Biochemist: The target is a PRC-barrel domain-containing protein from Bacteria division Kazan-3B-28: MLKAISEVVGSRLVDLDKSQTIGEVVNWVVNPDDRRLSAVVVRVAGLFGKTMVVTTTDIIEYGPRMVVVKNQLSVVAPEEVAGMPKLLRSKFRLIGGRVETKSGRSLGQIEDIMFETTDSSLQKFYVKPSLLGLATRPDVIIGIDKVVRIEPRRIIVNDETGEPIAPAQTVTARV

The starting binder is a nanobody, numbered sequentially along its chain: QVQLQESGGGLVQPGGSLRLSCAASGTLFSRKLLGWYRQAPGKERELVASINFSNSTNYAESVEGRFTISRDNVKNTLYLQMNSLKPEDTAMYYCRDPLEESWGQGTQVTVSS

Modelled complex:
Amino acid sequence: MLKAISEVVGSRLVDLDKSQTIGEVVNWVVNPDDRRLSAVVVRVAGLFGKTMVVTTTDIIEYGPRMVVVKNQLSVVAPEEVAGMPKLLRSKFRLIGGRVETKSGRSLGQIEDIMFETTDSSLQKFYVKPSLLGLATRPDVIIGIDKVVRIEPRRIIVNDETGEPIAPAQTVTARV
Amino acid sequence: QVQLQESGGGLVQPGGSLRLSCAASGTLFSRKLLGWYRQAPGKERELVASINFSNSTNYAESVEGRFTISRDNVKNTLYLQMNSLKPEDTAMYYCRDPLEESWGQGTQVTVSS
């Protein structure tokens, strides 16, 4: 099932065994090399000021405004997860990041990202074209197959990405 | 908020069956994570069965193969069909939406000869 990352932030963190809310998702962590969500960053009652994470392998389910784990043991310090401190220091901020082709053409900014909930793989980038001084284009959806590289504040896509789609060629299309 | 009302408990002999019901007011049960929990005297509450947004089900090992959780979206009702009941199934049974703050009164199931 595809889910938007924007729906995950602000979700309640739910302990299934105790049927109770134990915290809130405040951020996410991406691994740019395997193109998956690695974890969510959570705030848990009683752990104020500490960065805590839940790895995506410990997430049972993504619901409407909720993330479900079996129990509170799934909430761990980043140091307990191999490579997690390094990913956190990379300070990825893909939402609002730039979308550029390999040749440097700008396609706009990432508005949202869809991922597959069963394997946490990134699937689609929703891109809002720039409004500054240029004729606007419709929002575009860029599949992960077009992505060459994921960087902290941008993604690089193949040069053919974002070329005009024939359906708007001013042929007198009906509906 | 959703208010959940459990019913269908009772006294039954070992090997018997019961069907618990959970009715909701105020919202539809479709596309919700819902569960049945139980608490025997002197024990902690435990998850018995859950049903997720895609109707995938999960069961405690102690009840798997004997209990069936289901949802009727027309009647807006959650069910627990309990077959082959054993004395250790004796408990207060609760229907839950984990986003709710409070537990209901539950429905008592007693399995004795």

Where do they meet?

Structural biologist: At target strands carrying Arg12, Val14, Ser19, Glu61, Met66 and Val68, and loops carrying Leu16 and Pro64. Nothing here has been made or measured; all structures and binding outcomes are computed.

Biochemist: Take Leu28Ser/Asn52Leu/Leu99Gln. In the binder, CDR1's Leu28 has no steady contact, CDR2's Asn52 meets target Glu61, and CDR3's Leu99 rests on target Arg12 and Met66. What happens to affinity?

Structural biologist: It is predicted to rise, making this variant the incumbent, our best so far. Leu52 keeps Glu61 and Gln99 keeps Met66. New hydrogen bonds from binder Ser54 to Glu61 and from binder Pro98's backbone to Arg12 may help, but no single substitution can be credited.

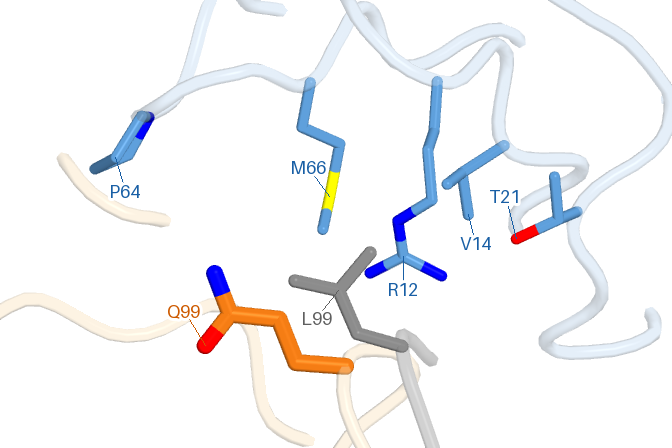
Leu99Gln near Arg12, Pro64 and Met66, with the old side chain gray, the new one orange and target residues blue. Only one of the repeated predictions is pictured each time, with dashes for its possible hydrogen bonds; a bond that most other predictions lack is treated as absent in the text.

Biochemist: CDR2's Phe53 lies against target Glu61, Gly63, Pro64 and Met66. Does Phe53Leu impair binding?

Structural biologist: Yes, severely, in the prediction. Of those partners leucine keeps only Glu61, and binder Ser54 loses its side-chain bond there. A branched chain probably cannot cover this surface as a flat ring does.

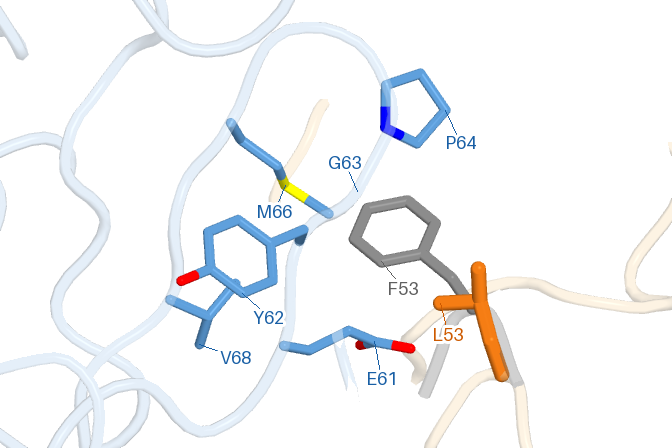
Phe53Leu beside target Glu61, Gly63, Pro64 and Met66.

Biochemist: Does Phe53Thr, replacing that same ring, undermine what the incumbent does well?

Structural biologist: Yes, predicted binding falls. Threonine hydrogen-bonds to target Glu61 but leaves Gly63, Pro64 and Met66. That bond may explain why it suffers less than leucine.

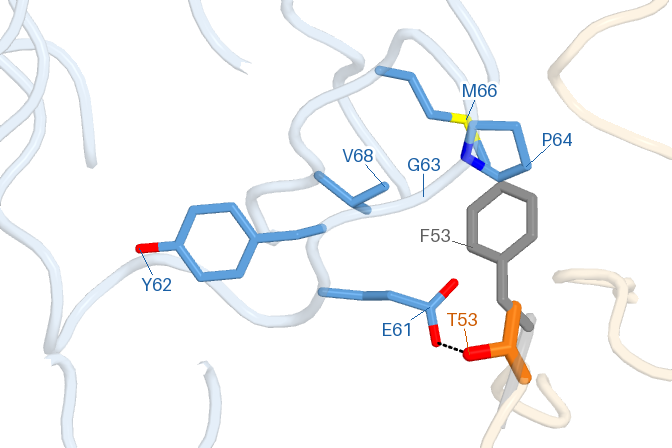
Phe53Thr beside target Glu61, Pro64 and Met66.

Biochemist: Besides the ring, Arg31Lys/Phe53Tyr/Arg96Met changes CDR1's Arg31, which has no steady partner, and CDR3's Arg96, which hydrogen-bonds to target Ser19's side chain and backbone. Would binding stay the same?

Structural biologist: No, it is expected to decrease. Met96 touches Ser19 without those bonds, and Tyr53 misses target Met66. Either loss could matter.

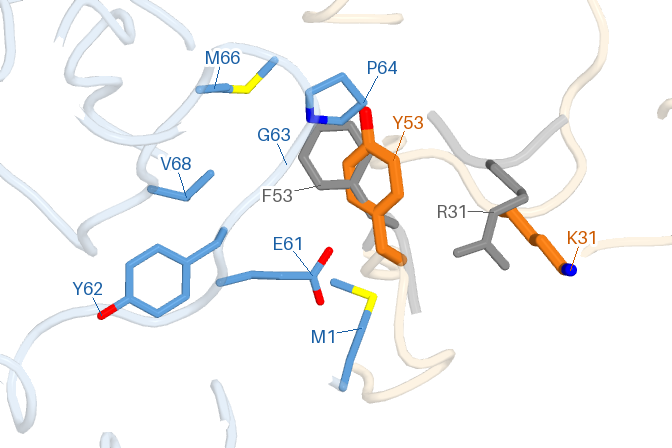
Phe53Tyr and Arg31Lys, with target Glu61, Pro64 and Met66.

Biochemist: And Phe53Tyr alone, on that patch from target Glu61 to Met66: stronger or weaker?

Structural biologist: Weaker, as modelled. The ring keeps Gly63 and Pro64 but no longer packs on Glu61 or Met66. Its hydroxyl presumably shifts the fit, so being aromatic is not enough.

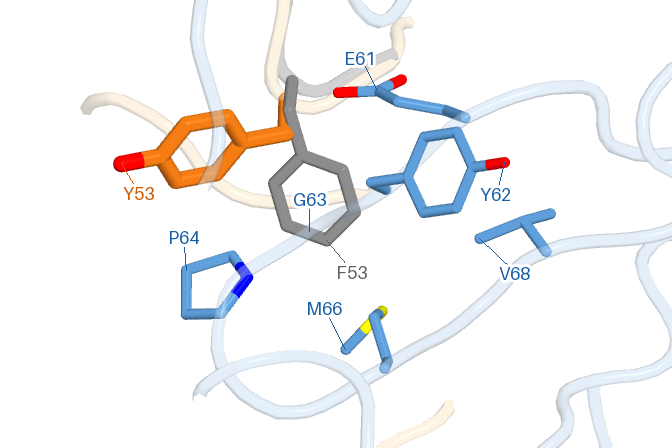
Phe53Tyr with target Glu61, Gly63, Pro64 and Met66.

Biochemist: Leu52Arg/Phe53Leu/Glu101Asp changes the ring, its neighbour against target Glu61, and a CDR3 glutamate with no steady contact. What does it do to affinity?

Structural biologist: Predicted affinity drops sharply, and no reliable binding arrangement emerges to inspect. Phe53Leu is already very costly alone, so the other substitutions cannot be judged.

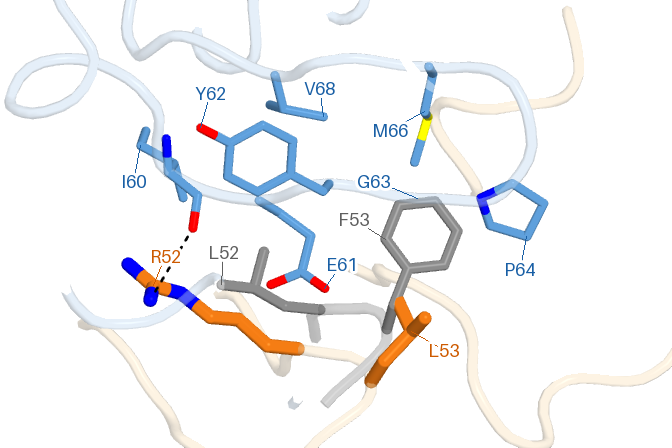
Phe53Leu and Leu52Arg near target Ile60, Glu61 and Met66.

Biochemist: Binder Leu52 and Ser54 both engage target Glu61, while Arg96 holds target Ser19. Is binding impaired by Leu52Thr/Ser54Asp/Arg96Val?

Structural biologist: Yes, according to the prediction. Thr52 and Val96 only graze the target, Asp54 loses Glu61, and binder Phe53 slips off target Gly63, Pro64 and Met66. Giving up hydrogen bonds at both Glu61 and Ser19 may loosen the whole interface.

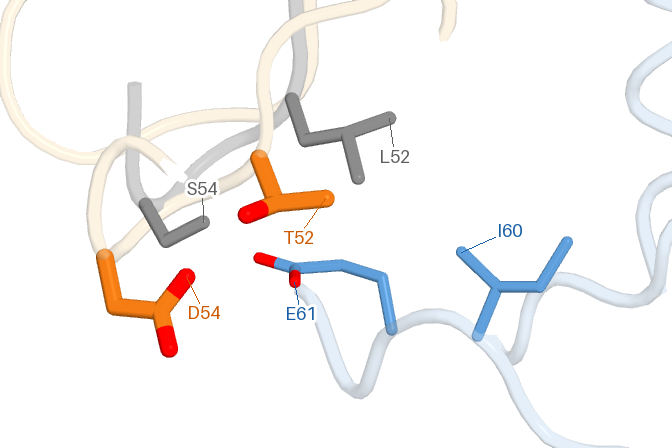
Leu52Thr and Ser54Asp beside target Ile60 and Glu61.

Biochemist: CDR1's Leu33 sits on target Leu16 and Val68. Does changing it along with the unengaged Arg31 and the Ser19-bound Arg96, in Arg31Ser/Leu33Lys/Arg96Lys, undermine the incumbent?

Structural biologist: Yes, the predicted loss is large, and the binder shifts position. Lys33 has no steady contact, and Lys96 bonds to Ser19's backbone but not its side chain. A charge facing those greasy target residues is a plausible cause, though not an isolated one.

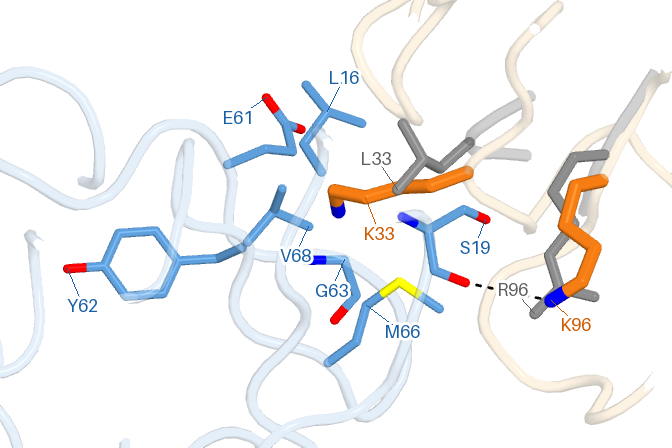
Leu33Lys and Arg96Lys with target Leu16, Ser19 and Val68.

Biochemist: CDR3's Pro98 touches target Val14 and Ser19, and its backbone bonds to Arg12. If Leu33Ile/Phe53Trp/Pro98Asp replaced it and those two hydrophobic contacts, would binding hold?

Structural biologist: No, it is predicted to fall steeply, with no trustworthy placement on the target. The bulkier ring, altered branching or new charge could each be responsible.

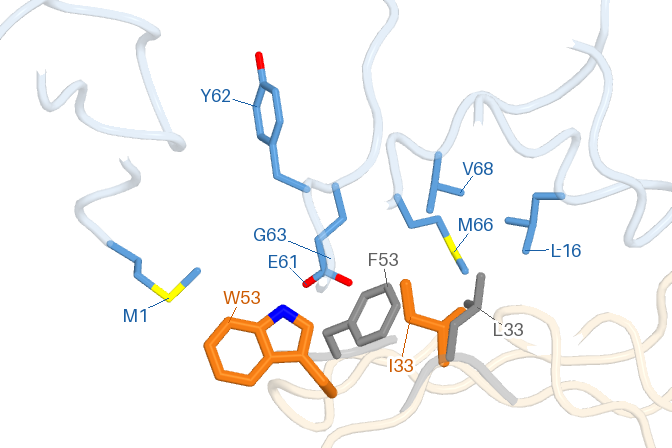
Phe53Trp and Leu33Ile laid onto the earlier design's pose, near target Leu16, Glu61, Met66 and Val68.

Biochemist: Pro98Ala alone replaces that proline against target Val14 and Ser19. Stronger or weaker?

Structural biologist: Stronger in the prediction, so it becomes the incumbent. Alanine gives up that packing but keeps the backbone bond to Arg12. Binder Leu33 now reaches target Met66, while framework Tyr37 and Leu47 reach target Lys18 and Asp17, respectively. Removing the rigid ring may let the surrounding surface settle closer.

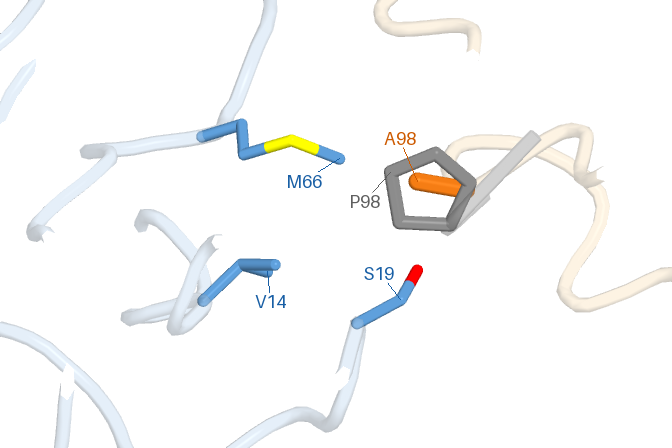
Pro98Ala with target Val14, Ser19 and Met66.

Biochemist: Binder Ala98 and Gln99 now both bond to target Arg12 through their backbones, Gln99 also touches Met66, and Arg31 remains free. What does Arg31Ile/Ala98Gly/Gln99Phe do to affinity?

Structural biologist: It greatly reduces the computed affinity. Phe99 packs on target Val14 and Met66, but both Arg12 bonds vanish, and binder Leu33 leaves Met66 and Val68. Glycine's flexibility or phenylalanine's bulk may disturb the loop.

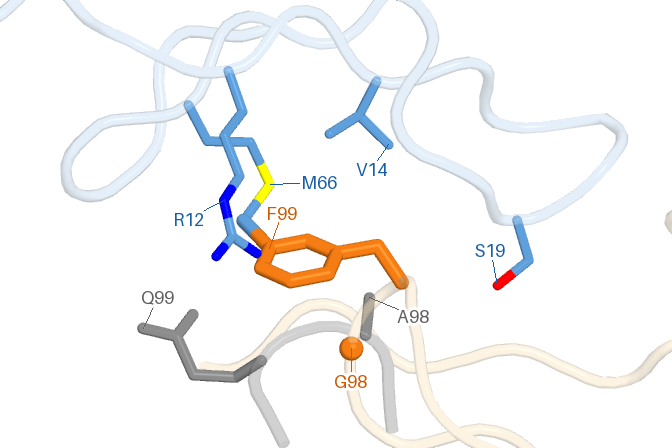
Gln99Phe and Ala98Gly, with the old binder laid onto the new pose, near target Arg12, Val14 and Met66.

Biochemist: Binder Leu33 covers target Leu16, Met66 and Val68, Ser50 at the start of CDR2 touches Leu16, and Ala98 bonds to Arg12. Does Leu33Ser/Ser50Gly/Ala98Val impair binding?

Structural biologist: Yes, heavily, as modelled. Ser33 just brushes the target and Gly50 loses contact. Val98 reaches target Val14, Leu16 and Ser19 but abandons Arg12. Those gains apparently cannot make up for the exposed hydrophobic patch and lost bond.

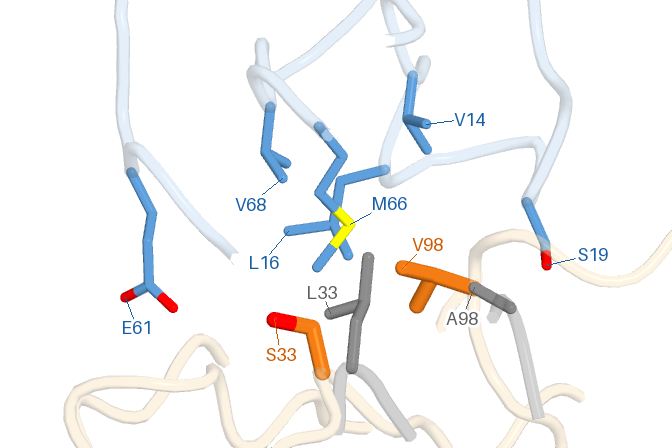
Ala98Val and Leu33Ser with target Val14, Leu16, Met66 and Val68.

Biochemist: Does Arg31Leu, at that CDR1 position without a steady contact, undermine the incumbent?

Structural biologist: No, predicted binding keeps pace, and the incumbent stays. Leucine only skims target Pro64, probably too lightly to matter.

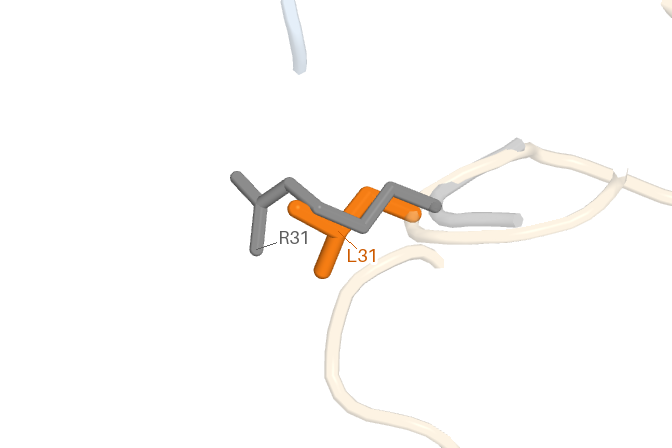
Arg31Leu, with no target residue close enough to be drawn.

Biochemist: Arg31Leu/Lys32His/Ser50Ala also changes CDR1's unengaged Lys32 and the serine against target Leu16. Would binding remain the same?

Structural biologist: No, it is predicted to increase, and all three substitutions carry forward. His32 has no steady contact, while Ala50 keeps Leu16, where a nonpolar methyl may suit better than a hydroxyl. Binder Leu52 gains target Val68, and binder Ser56 and Asn58 hydrogen-bond to target Glu61 and Lys70, respectively. Arg31Leu alone is neutral, which points to the other substitutions or the combination.

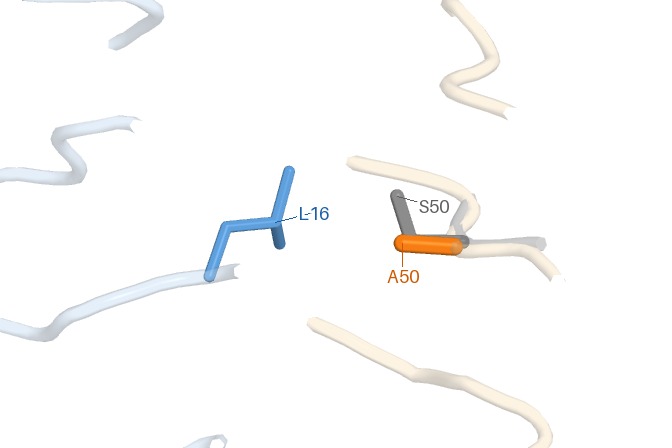
Ser50Ala beside target Leu16.

Biochemist: Leu33Trp/Phe53Val/Arg96Asn replaces the leucine on target Leu16, Met66 and Val68, the ring spanning Glu61 to Val68, and the arginine on Ser19. Stronger or weaker?

Structural biologist: Weaker, by prediction. Trp33 keeps the leucine's partners and adds Ser19, but Val53 packs only on Pro64, and Asn96 misses Ser19's backbone. Losing the ring is a likely contributor, given the single substitutions there.

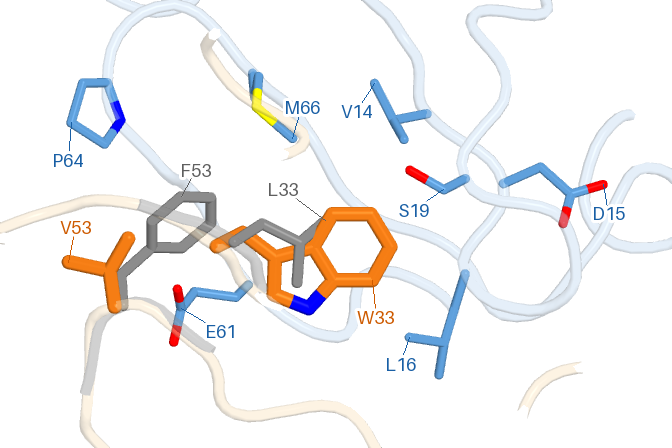
Phe53Val and Leu33Trp with target Leu16, Ser19, Pro64 and Met66.

Biochemist: In CDR2, Leu52 touches target Ile60, Glu61 and Val68, while Ser54 and Ser56 hydrogen-bond to Glu61. What does Leu52Ile/Ser54Asp/Ser56Gln do to affinity?

Structural biologist: It leaves predicted affinity about level, so the incumbent stays. Ile52 keeps only Glu61 and Asp54 disengages, but Gln56 bonds to Ile60's backbone and binder Asn55 takes up Glu61. The new bonds may offset the losses.

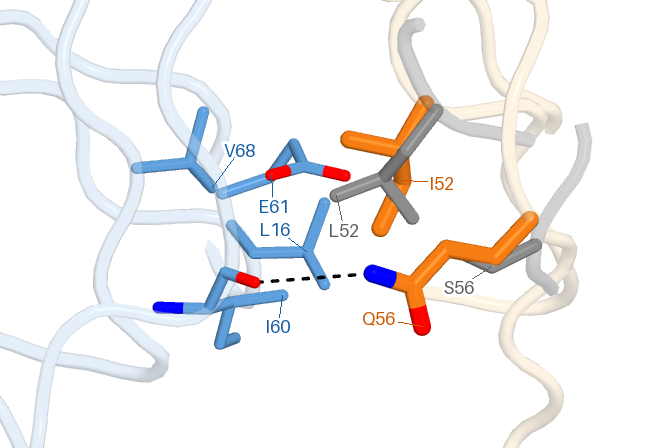
Leu52Ile and Ser56Gln with target Ile60, Glu61 and Val68.

Biochemist: Which design is best overall?

Structural biologist: The one carrying Leu28Ser/Arg31Leu/Lys32His/Ser50Ala/Asn52Leu/Pro98Ala/Leu99Gln, predicted to bind far better than the start, with a confidently modelled interface: QVQLQESGGGLVQPGGSLRLSCAASGTSFSLHLLGWYRQAPGKERELVAAILFSNSTNYAESVEGRFTISRDNVKNTLYLQMNSLKPEDTAMYYCRDAQEESWGQGTQVTVSS

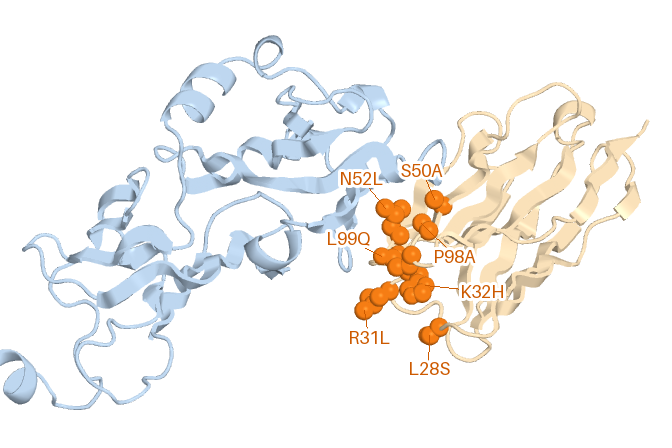
The final complex, with the target pale blue, the binder pale orange and side chains that differ from the start as orange spheres.

Biochemist: So what does this target want from a binder?

Structural biologist: The predictions most clearly favor phenylalanine at binder position 53, spread over target Gly63, Pro64 and Met66; leucine, threonine and tyrosine each do worse. They also favor alanine over proline at 98, keeping the backbone bond to target Arg12.

Evidence from combined substitutions is less certain. It favors binder Leu33 on the target's hydrophobic Leu16, Met66 and Val68, supported by Ala50 and Leu52, and binder Arg96 hydrogen-bonded to target Ser19. Target Glu61 suits hydrogen-bond donors from CDR2, though their positions can vary, and binder position 31 accepts arginine or leucine. Avoid losing the phenylalanine, and be wary of charged or small polar residues at 33, replacing Arg96, or CDR3 changes that trade the Arg12 backbone bond for more hydrophobic contact.